Student: How does a small helical binder grip a surface where aromatic and aliphatic side chains lie among acids and amides? It has to cover the greasy groups without stranding the polar ones. That is the problem posed by this site on a DUF4476 domain-containing protein from Acinetobacter.

The target sequence is: MLAVGLGISMNCFADSDQDFESKYFEVMDDANLAQIKKYQFSEKHKNSTLSEADKVEEKMLDCLALKTELSFYQLVNNNPDAYVQYMKKQGLDFSYNAEKFKNGIYEVDQKLKSSGCTN

The starting binder is: DARKRFEKALKERIKIIEELEKRLEELEAAEDEEDEEERKKEIKEVKDALKFFKGYFPELIAYYLAQ

The two are predicted to dock like this:
């Protein structure tokens, strides 16, 4: 058996609870870093006028934050039982709301389109 | 390895949230502010930032519920 992680596969579908947790950490790590970079950029420039290069960077950071947010919503929307089990494992007592994640996907897709974000 | 990077980034995000919540408390507790409109604008900006940072992360939700 050869477990080679060289594939370019889109991984919004998990094959098991452990596979879901691995994808969850990766998606959350990416989303969290994107959000932190966006915050740091905003703080650095909050009292200044953006140059044209700064405007390009701002758009890139905004698009990255949207793309990583979409990946999170897609992961949960495609693996609802695994998400619920993971939350219970963390000791969280909550009601799963599928509409939240479906609406999140729709809203982020609209923002990506209106912002001119390309993949 | 990705787990370790995630935990570090999560802690950093929590610190930012704590800074914003402290700033919000200071703004809402402000007494005798000459420019009430500027104070209200800053309050809104901080609340919007808090919504931004608090979204999507169940671990953050668990953290704040445990406080």
């Amino acid at each position: 058996m050869l477990a080679v992680g060289l594939g370019i596969s889109m991984n919004c579908f998990a094959d098991s609870d452990q596979d879901f947790e691995s994808k969850y950490f990766e998606v959350m790590d990416d989303a969290n870093l994107a959000q932190i970079k966006k915050y740091q950029f905003s703080e650095k420039h909050k009292n200044s006028t953006l140059s044209e290069a700064d405007k390009v960077e701002e758009k890139m950071l905004d698009c990255l934050a949207l793309k990583t947010e979409l990946s999170f919503y897609q992961l949960v929307n495609n693996n609802p039982d695994a998400y619920v089990q993971y939350m219970k494992k963390q000791g969280l007592d909550f009601s799963y709301n599928a509409e939240k994640f479906k609406n999140g996907i729709y809203e982020v897709d609209q923002k990506l389109k209106s912002s001119g974000c390309t993949n | 390895d990705a787990r370790k990077r995630f935990e570090k980034a999560l802690k950093e995000r929590i610190k930012i949230i704590e800074e914003l919540e402290k700033r919000l408390e200071e703004l809402e507790a402000a007494e005798d502010e000459e420019d009430e409109e500027e104070r209200k604008k800053e309050i809104k900006e901080v609340k919007d930032a808090l919504k931004f940072f608090k979204g999507y992360f169940p671990e953050l939700i668990a953290y704040y519920l445990a406080q």

Tutor: Every structure and outcome here is computed rather than measured, with each effect judged by comparing predicted interfaces. Each round edits the best design so far, which we call the template.

Student: The first edit is p.Glu59Ala, in the binder's third helix. Glu59 hydrogen-bonds to target Tyr24 and rests against it. What happens?

Tutor: Computed binding goes down, so Glu59 stays. The variant has no reliable placement on the target, which leaves no new contacts to read. Alanine's methyl group cannot make that hydrogen bond and is probably too short to preserve the packing.

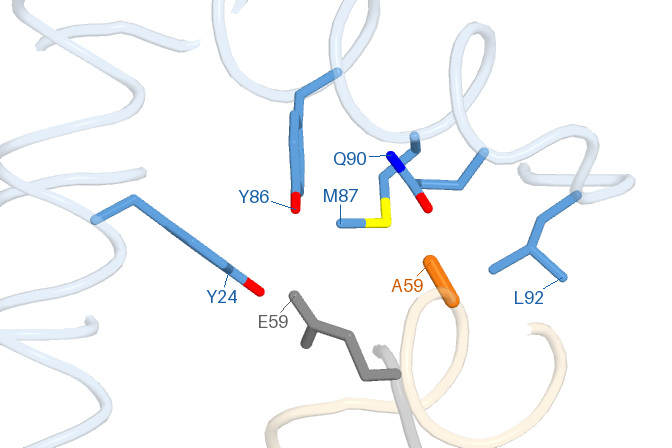
The p.Glu59Ala edit near target Tyr24, Tyr86 and Leu92, with the old side chain gray, the new one orange and target residues blue. Throughout, dashed lines are the polar contacts of just the one model drawn; a bond that most other predictions lack is treated as absent in the text.

Student: In the binder's first helix, Ile16 leans on target Tyr39. What does p.Ile16Met do?

Tutor: It ranks lower than the template, and its bound position is uncertain. Methionine is also hydrophobic, but unbranched and more flexible. Isoleucine's compact, branched shape may offer the ring a firmer surface.

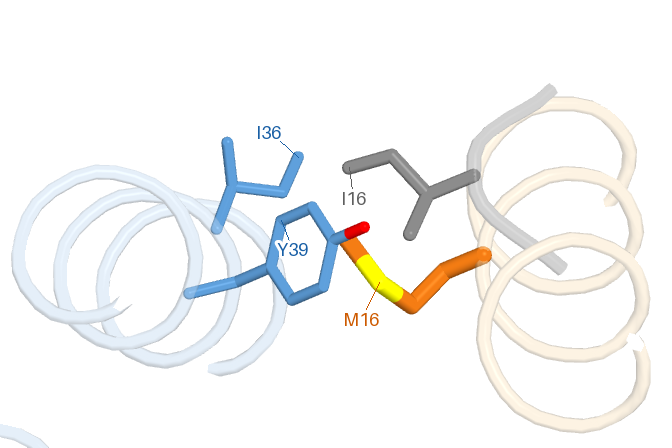
The p.Ile16Met edit beside target Ile36 and Tyr39.

Student: And p.Ile16Tyr, at that same contact with target Tyr39?

Tutor: That is a predicted loss, again without a dependable pose. An aromatic neighbor does not guarantee room for a second ring. As with methionine, the likely trouble is a longer side chain where a compact one fits, so the template keeps Ile16.

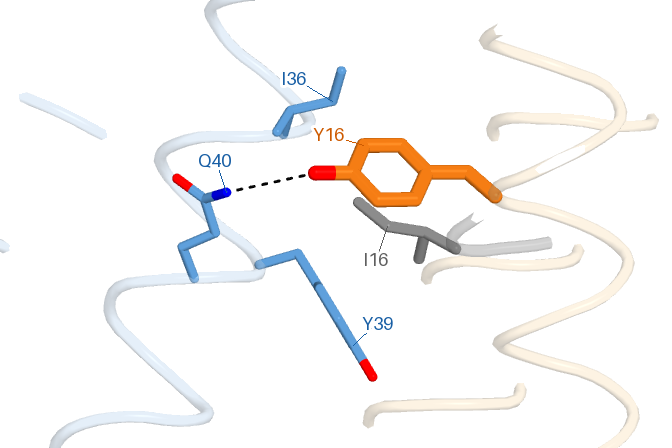
The p.Ile16Tyr edit with target Ile36, Tyr39 and Gln40.

Student: Phe53, in the binder's second helix, also touches target Tyr39. How does p.Phe53Asn fare?

Tutor: Computed binding falls, and the prediction cannot settle on a complex. A small polar amide presumably cannot replace the broad nonpolar surface that phenylalanine presents to the tyrosine.

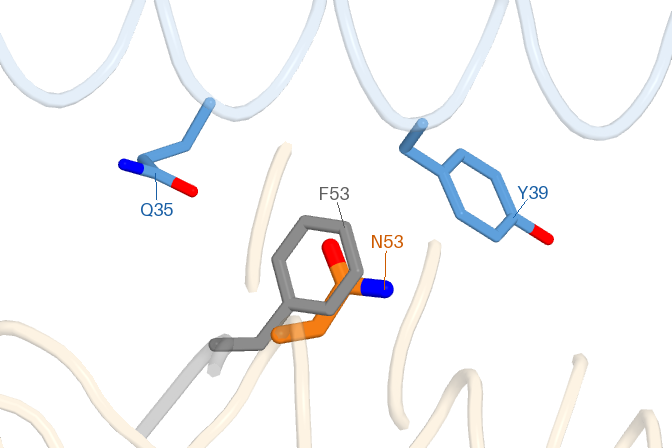
The p.Phe53Asn edit near target Gln35 and Tyr39.

Student: Next is p.Ala9His, in the first helix. Binder Ala9 sits against target Asn32 and Leu33, with a backbone hydrogen bond to Asn32. What follows?

Tutor: A large predicted gain, and this design becomes the template. His9 keeps the backbone bond and the Leu33 contact, and it reaches target Asp29, both touching it and hydrogen-bonding to it. Elsewhere, binder Ala2 meets target Glu26, and binder Tyr56 meets target Gln35. Histidine probably suits this mixed patch because its ring can donate a hydrogen bond to a carboxylate while offering a flat surface for packing.

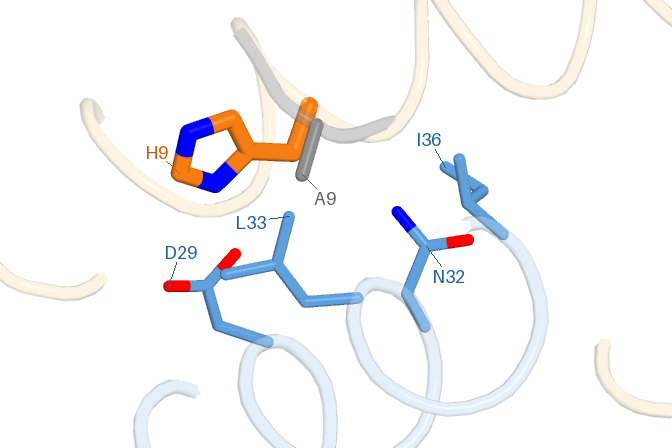
The p.Ala9His edit among target Asp29, Asn32, Leu33 and Ile36.

Student: On this template, Phe52 in the second helix lies against target Gln35. What about p.Phe52Leu?

Tutor: The rank is essentially unchanged, so Phe52 remains. Leucine touches the same glutamine, which suggests that this contact does not require an aromatic ring. Binder Arg23 also gains a salt bridge to target Glu43 but approaches the like charge of target Lys46, and those effects may offset each other.

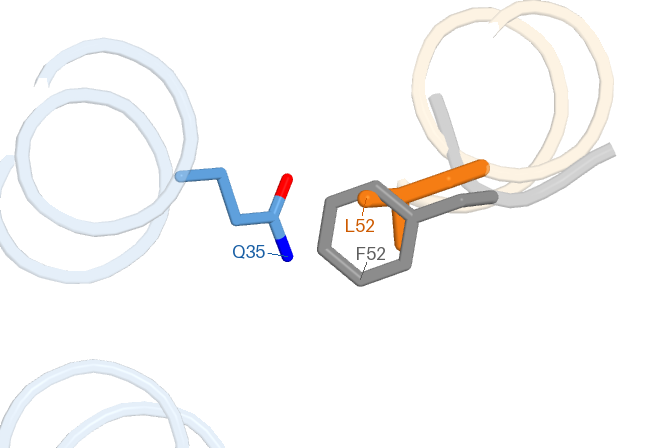
The p.Phe52Leu edit next to target Gln35.

Student: Binder Glu59 now rests on target Phe94. What comes of p.Glu59Gln?

Tutor: Computed binding holds about level, and the template stands. Glutamine keeps the Phe94 contact. It is close to glutamate in size but neutral, so the negative charge seems to matter little in this arrangement.

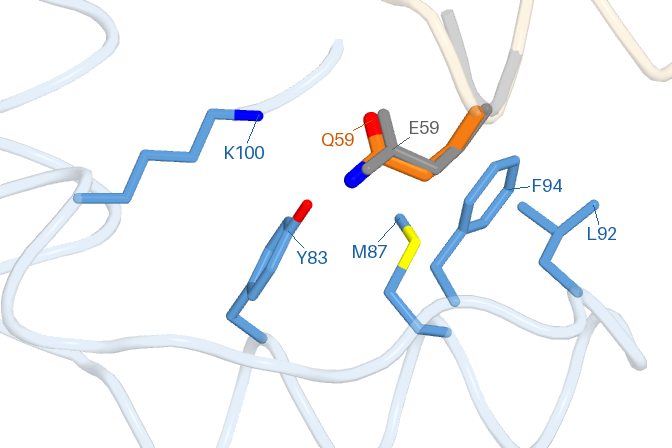
The p.Glu59Gln edit near target Met87, Leu92 and Phe94.

Student: With p.Phe53Trp, the binder's ring against target Tyr39 becomes an indole. How does that rank?

Tutor: Lower than the template. Trp53 spreads over target Gln35, Ile36 and Tyr39, and binder Glu59 picks up target Met87, but binder Arg13 loses its hydrogen bond to Gln35. The bulkier ring may disturb that neighboring polar contact. Touching more of the target need not mean fitting it better.

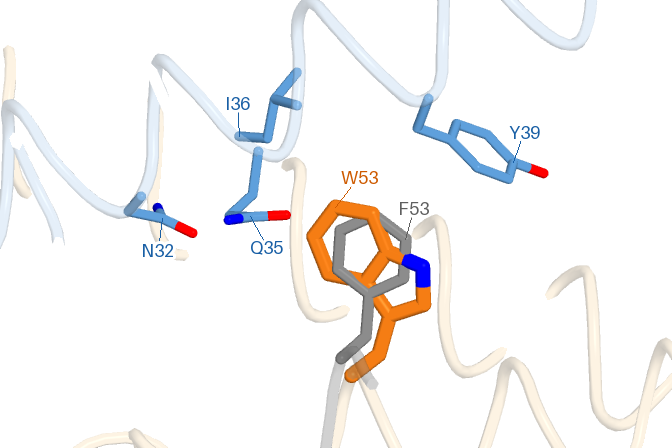
The p.Phe53Trp edit with target Asn32, Gln35, Ile36 and Tyr39.

Student: Phe57 lies in the loop between the binder's second and third helices, touching target Met28 and Asn32. What is the effect of p.Phe57Asn?

Tutor: The edit brings a predicted loss. Asn57 still touches Met28 and adds a hydrogen bond to target Tyr24, but the Asn32 contact goes, and binder Tyr56 leaves target Glu69. The new bond probably cannot repay the loss of a large hydrophobic ring, since an amide already bonds well to water.

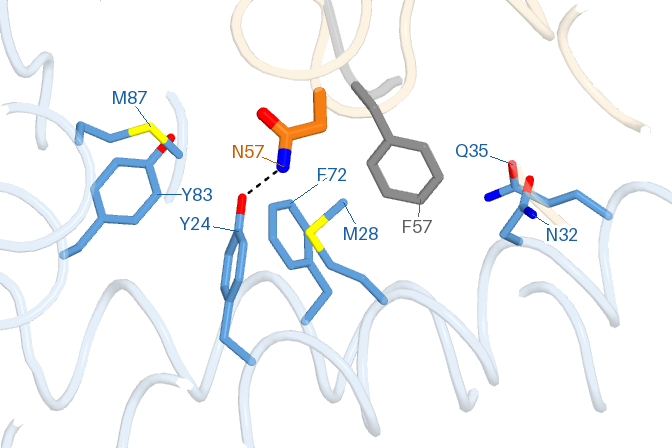
The p.Phe57Asn edit near target Tyr24, Met28 and Asn32.

Student: Early in the first helix, binder Arg3 lies against target Phe25 and hydrogen-bonds to target Gln90. What happens with p.Arg3Asn?

Tutor: Computed binding goes down sharply. Asn3 retains Phe25 but not the bond to Gln90, and the binder shifts. Its Tyr56 gains target Phe72 and Tyr73, while its Ala2 loses target Phe25 and Glu26, and its Leu60 loses target Tyr24. Arginine's long reach may help seat this end of the helix.

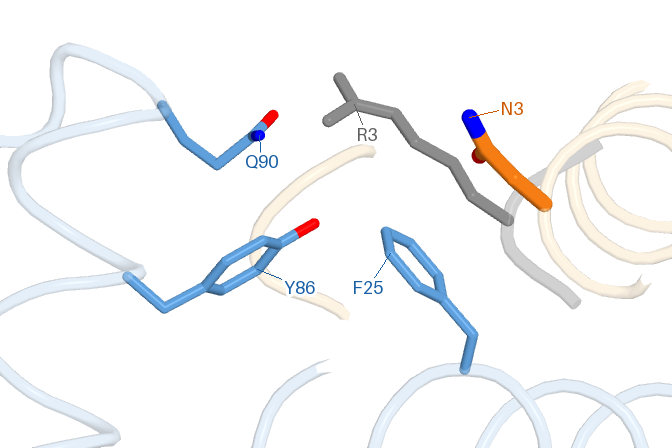
The p.Arg3Asn edit with target Phe25, Tyr86 and Gln90.

Student: Back in the loop, where binder Phe57 meets target Met28 and Asn32, what does p.Phe57Gly give?

Tutor: A large predicted loss, so Phe57 is kept. Glycine makes no lasting contact, and the pose moves. The binder loses the His9 backbone bond to target Asn32, the Arg13 bond to target Gln35 and the Ala2 contact with target Glu26. Together with the asparagine result, this suggests that the ring anchors the wider interface. Glycine may also loosen the loop.

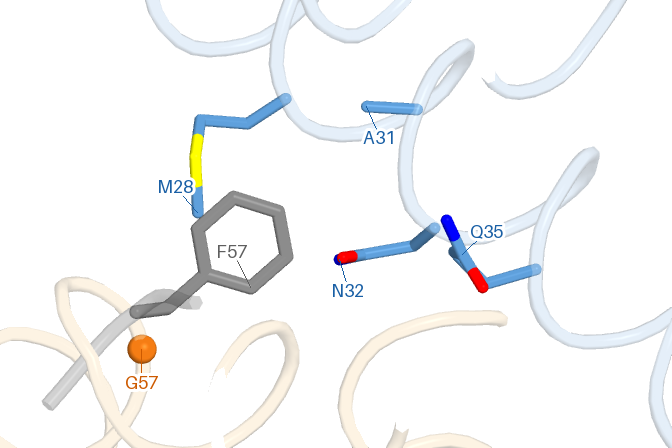
The p.Phe57Gly edit beside target Met28, Ala31, Asn32 and Gln35.

Student: How about p.Glu59Ile, replacing the glutamate that touches target Phe94?

Tutor: It ranks about even with the template and is not carried forward. Ile59 contacts target Met87, Leu92 and Phe94, while binder Glu12 touches target Ile36 and hydrogen-bonds to target Gln40. The contacts do not explain why these additions bring no predicted gain, but position 59 seems to tolerate medium-sized side chains of differing polarity.

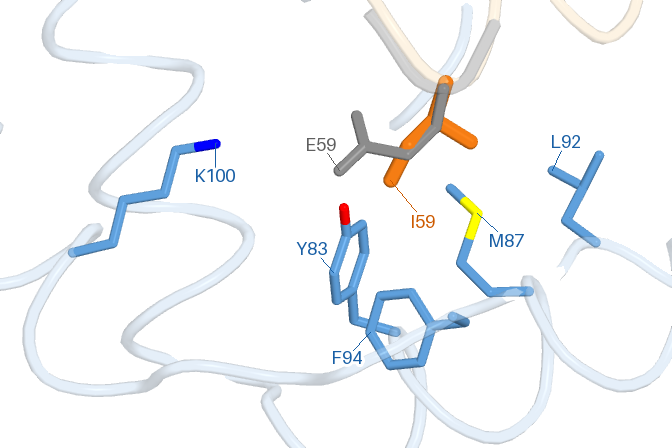
The p.Glu59Ile edit among target Met87, Leu92 and Phe94.

Student: The edit p.Phe53Tyr adds a hydroxyl to the binder ring that meets target Tyr39. What is the result?

Tutor: Computed binding drops. The binder adopts a different pose, in which Tyr53 only grazes target Asn32. The hydroxyl may be hard to accommodate in the original arrangement. With asparagine and tryptophan also ranking lower, this position appears to favor both phenylalanine's size and its wholly nonpolar ring.

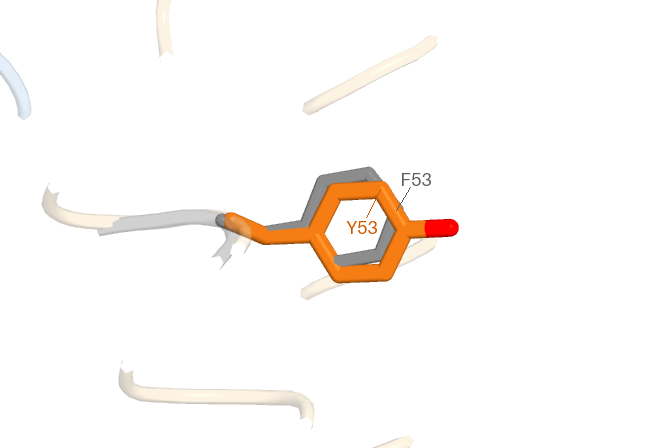
The p.Phe53Tyr edit, with the old binder overlaid on the new pose and no target residue near enough to draw.

Student: Ala66, near the end of the binder's third helix, has no consistent contact with the target. What does p.Ala66Ser do?

Tutor: It ranks higher, so the template now carries Ser66 along with His9. Serine makes no consistent contact either, but the pose shifts. Binder Tyr56 gains target Phe72, binder Pro58 gains target Met87, and binder Glu59 hydrogen-bonds to target Tyr24. In exchange, the binder's His9, Arg13 and Leu60 stop packing against target Asp29, Asn32 and Tyr24, respectively. The effect looks indirect, and the contacts do not reveal how serine causes it.

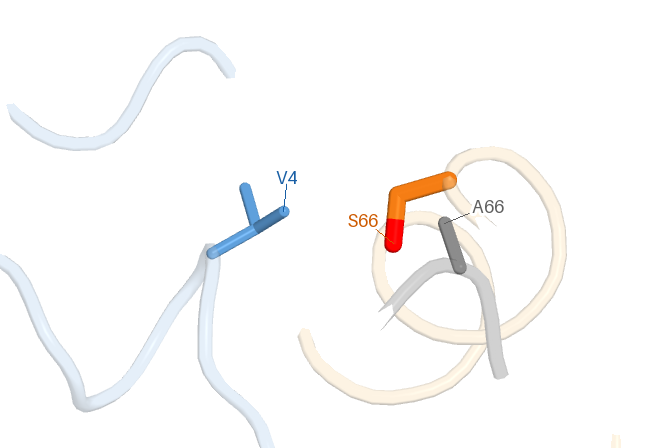
The p.Ala66Ser edit with target Val4.

Student: Binder His9 still hydrogen-bonds to target Asp29, has its backbone bond to target Asn32 and touches target Leu33. How does p.His9Pro compare?

Tutor: It ranks far lower, with no trustworthy bound pose. Proline cannot donate a hydrogen bond to Asp29, and it lacks the backbone NH that a helix needs. It probably distorts the first helix as well as removing histidine's contacts.

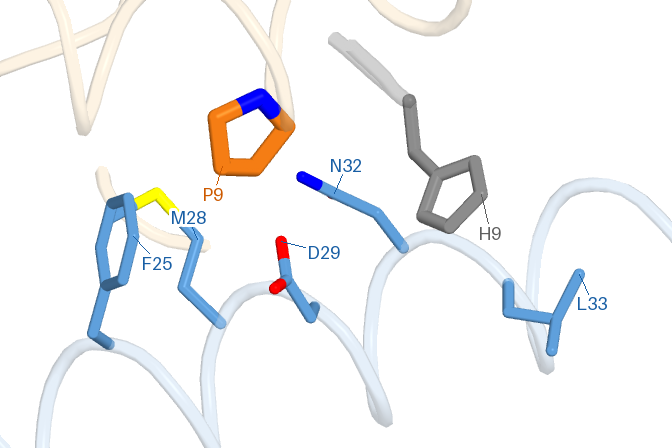
The p.His9Pro edit near target Asp29, Asn32 and Leu33.

Student: In the current template, Glu59 hydrogen-bonds to target Tyr24 and Tyr86 and packs against target Tyr24 and Leu92. What about p.Glu59Trp?

Tutor: The result is a predicted loss. Trp59 keeps a bond to Tyr24 and the Leu92 contact, but not the bond to Tyr86. As the binder moves, its Arg13, Phe53 and Tyr56 gain target Asn32, Gln35 and Ala31, respectively, while its Phe57 loses Ala31 and its Pro58 loses target Met87. Tryptophan may be too large here and alanine too small, although those edits are made on different templates.

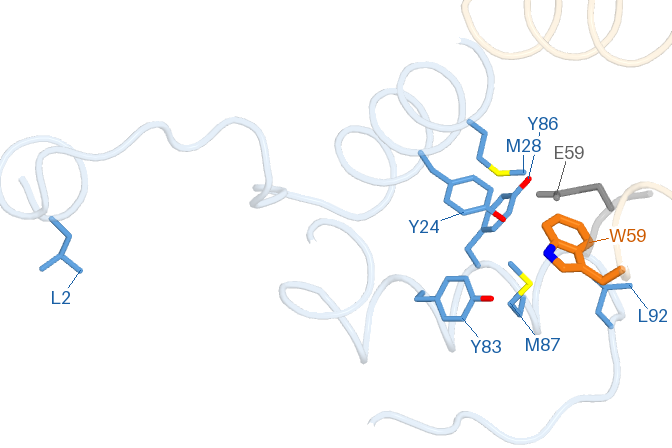
The p.Glu59Trp edit among target Tyr24, Tyr86, Met87 and Leu92.

Student: Its neighbor in the third helix, Leu60, now has no stable target contact. What happens with p.Leu60Tyr?

Tutor: Computed binding goes down, and Leu60 stays. Tyr60 reaches target Tyr24, Phe25, Met28 and Leu92, and the pose shifts. Binder Tyr56 gains a hydrogen bond to target Glu69, and binder Glu59 trades packing against target Tyr24 for target Met87. Binder Phe57 and Pro58 again lose target Ala31 and Met87. The added bulk may push the loop out of its seat.

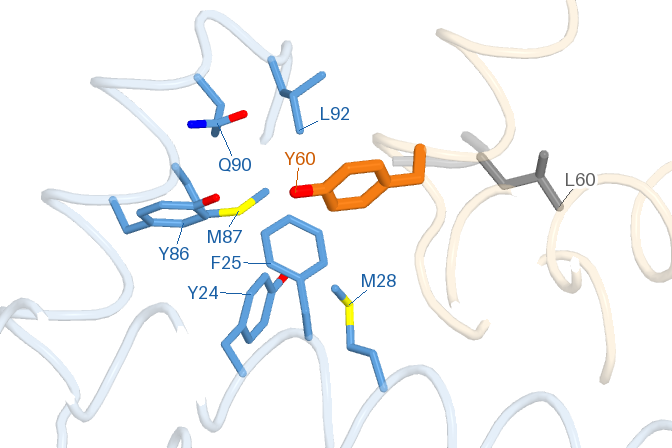
The p.Leu60Tyr edit with target Tyr24, Phe25, Met28 and Leu92.

Student: Which design ranks highest overall?

Tutor: The one carrying p.Ala9His and p.Ala66Ser. It ranks far higher than the start, and its interface is predicted with confidence.

Its sequence is: DARKRFEKHLKERIKIIEELEKRLEELEAAEDEEDEEERKKEIKEVKDALKFFKGYFPELIAYYLSQ

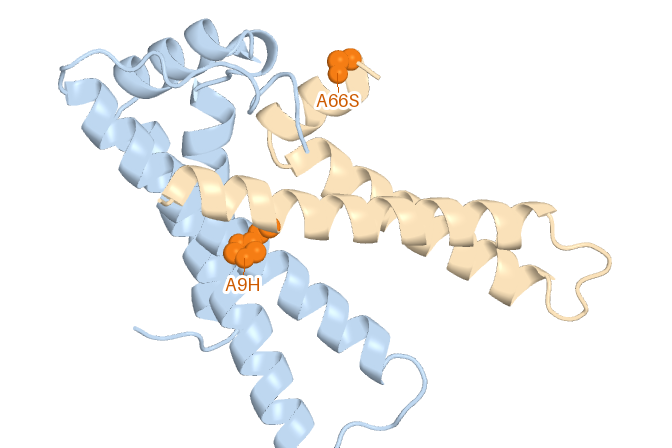
The whole final complex, with the target pale blue, the binder pale orange and the side chains from p.Ala9His and p.Ala66Ser as orange spheres.

Student: So what does this target want from a binder?

Tutor: Along the binder's first helix, the predictions favor a long arginine at position 3 against target Phe25, a histidine at 9 that bonds to target Asp29, and a compact isoleucine at 16 against target Ile36 and Tyr39. Binder Phe6 covers target Phe25, Met28 and Asp29, and binder Arg13 bonds to target Asn32 and Gln35, though no edit tests either.

Further along, they favor phenylalanine at 53 against target Tyr39, and at 57 against target Met28, Ala31 and Asn32. Position 52 accepts leucine as well as phenylalanine, position 59 suits a medium-sized side chain, and serine at 66 seems to help indirectly.

They disfavor proline at 9, shortening the side chains at 3, 53, 57 or 59, and adding bulk at 16, 53, 59 or 60, even where the larger residue touches more of the target.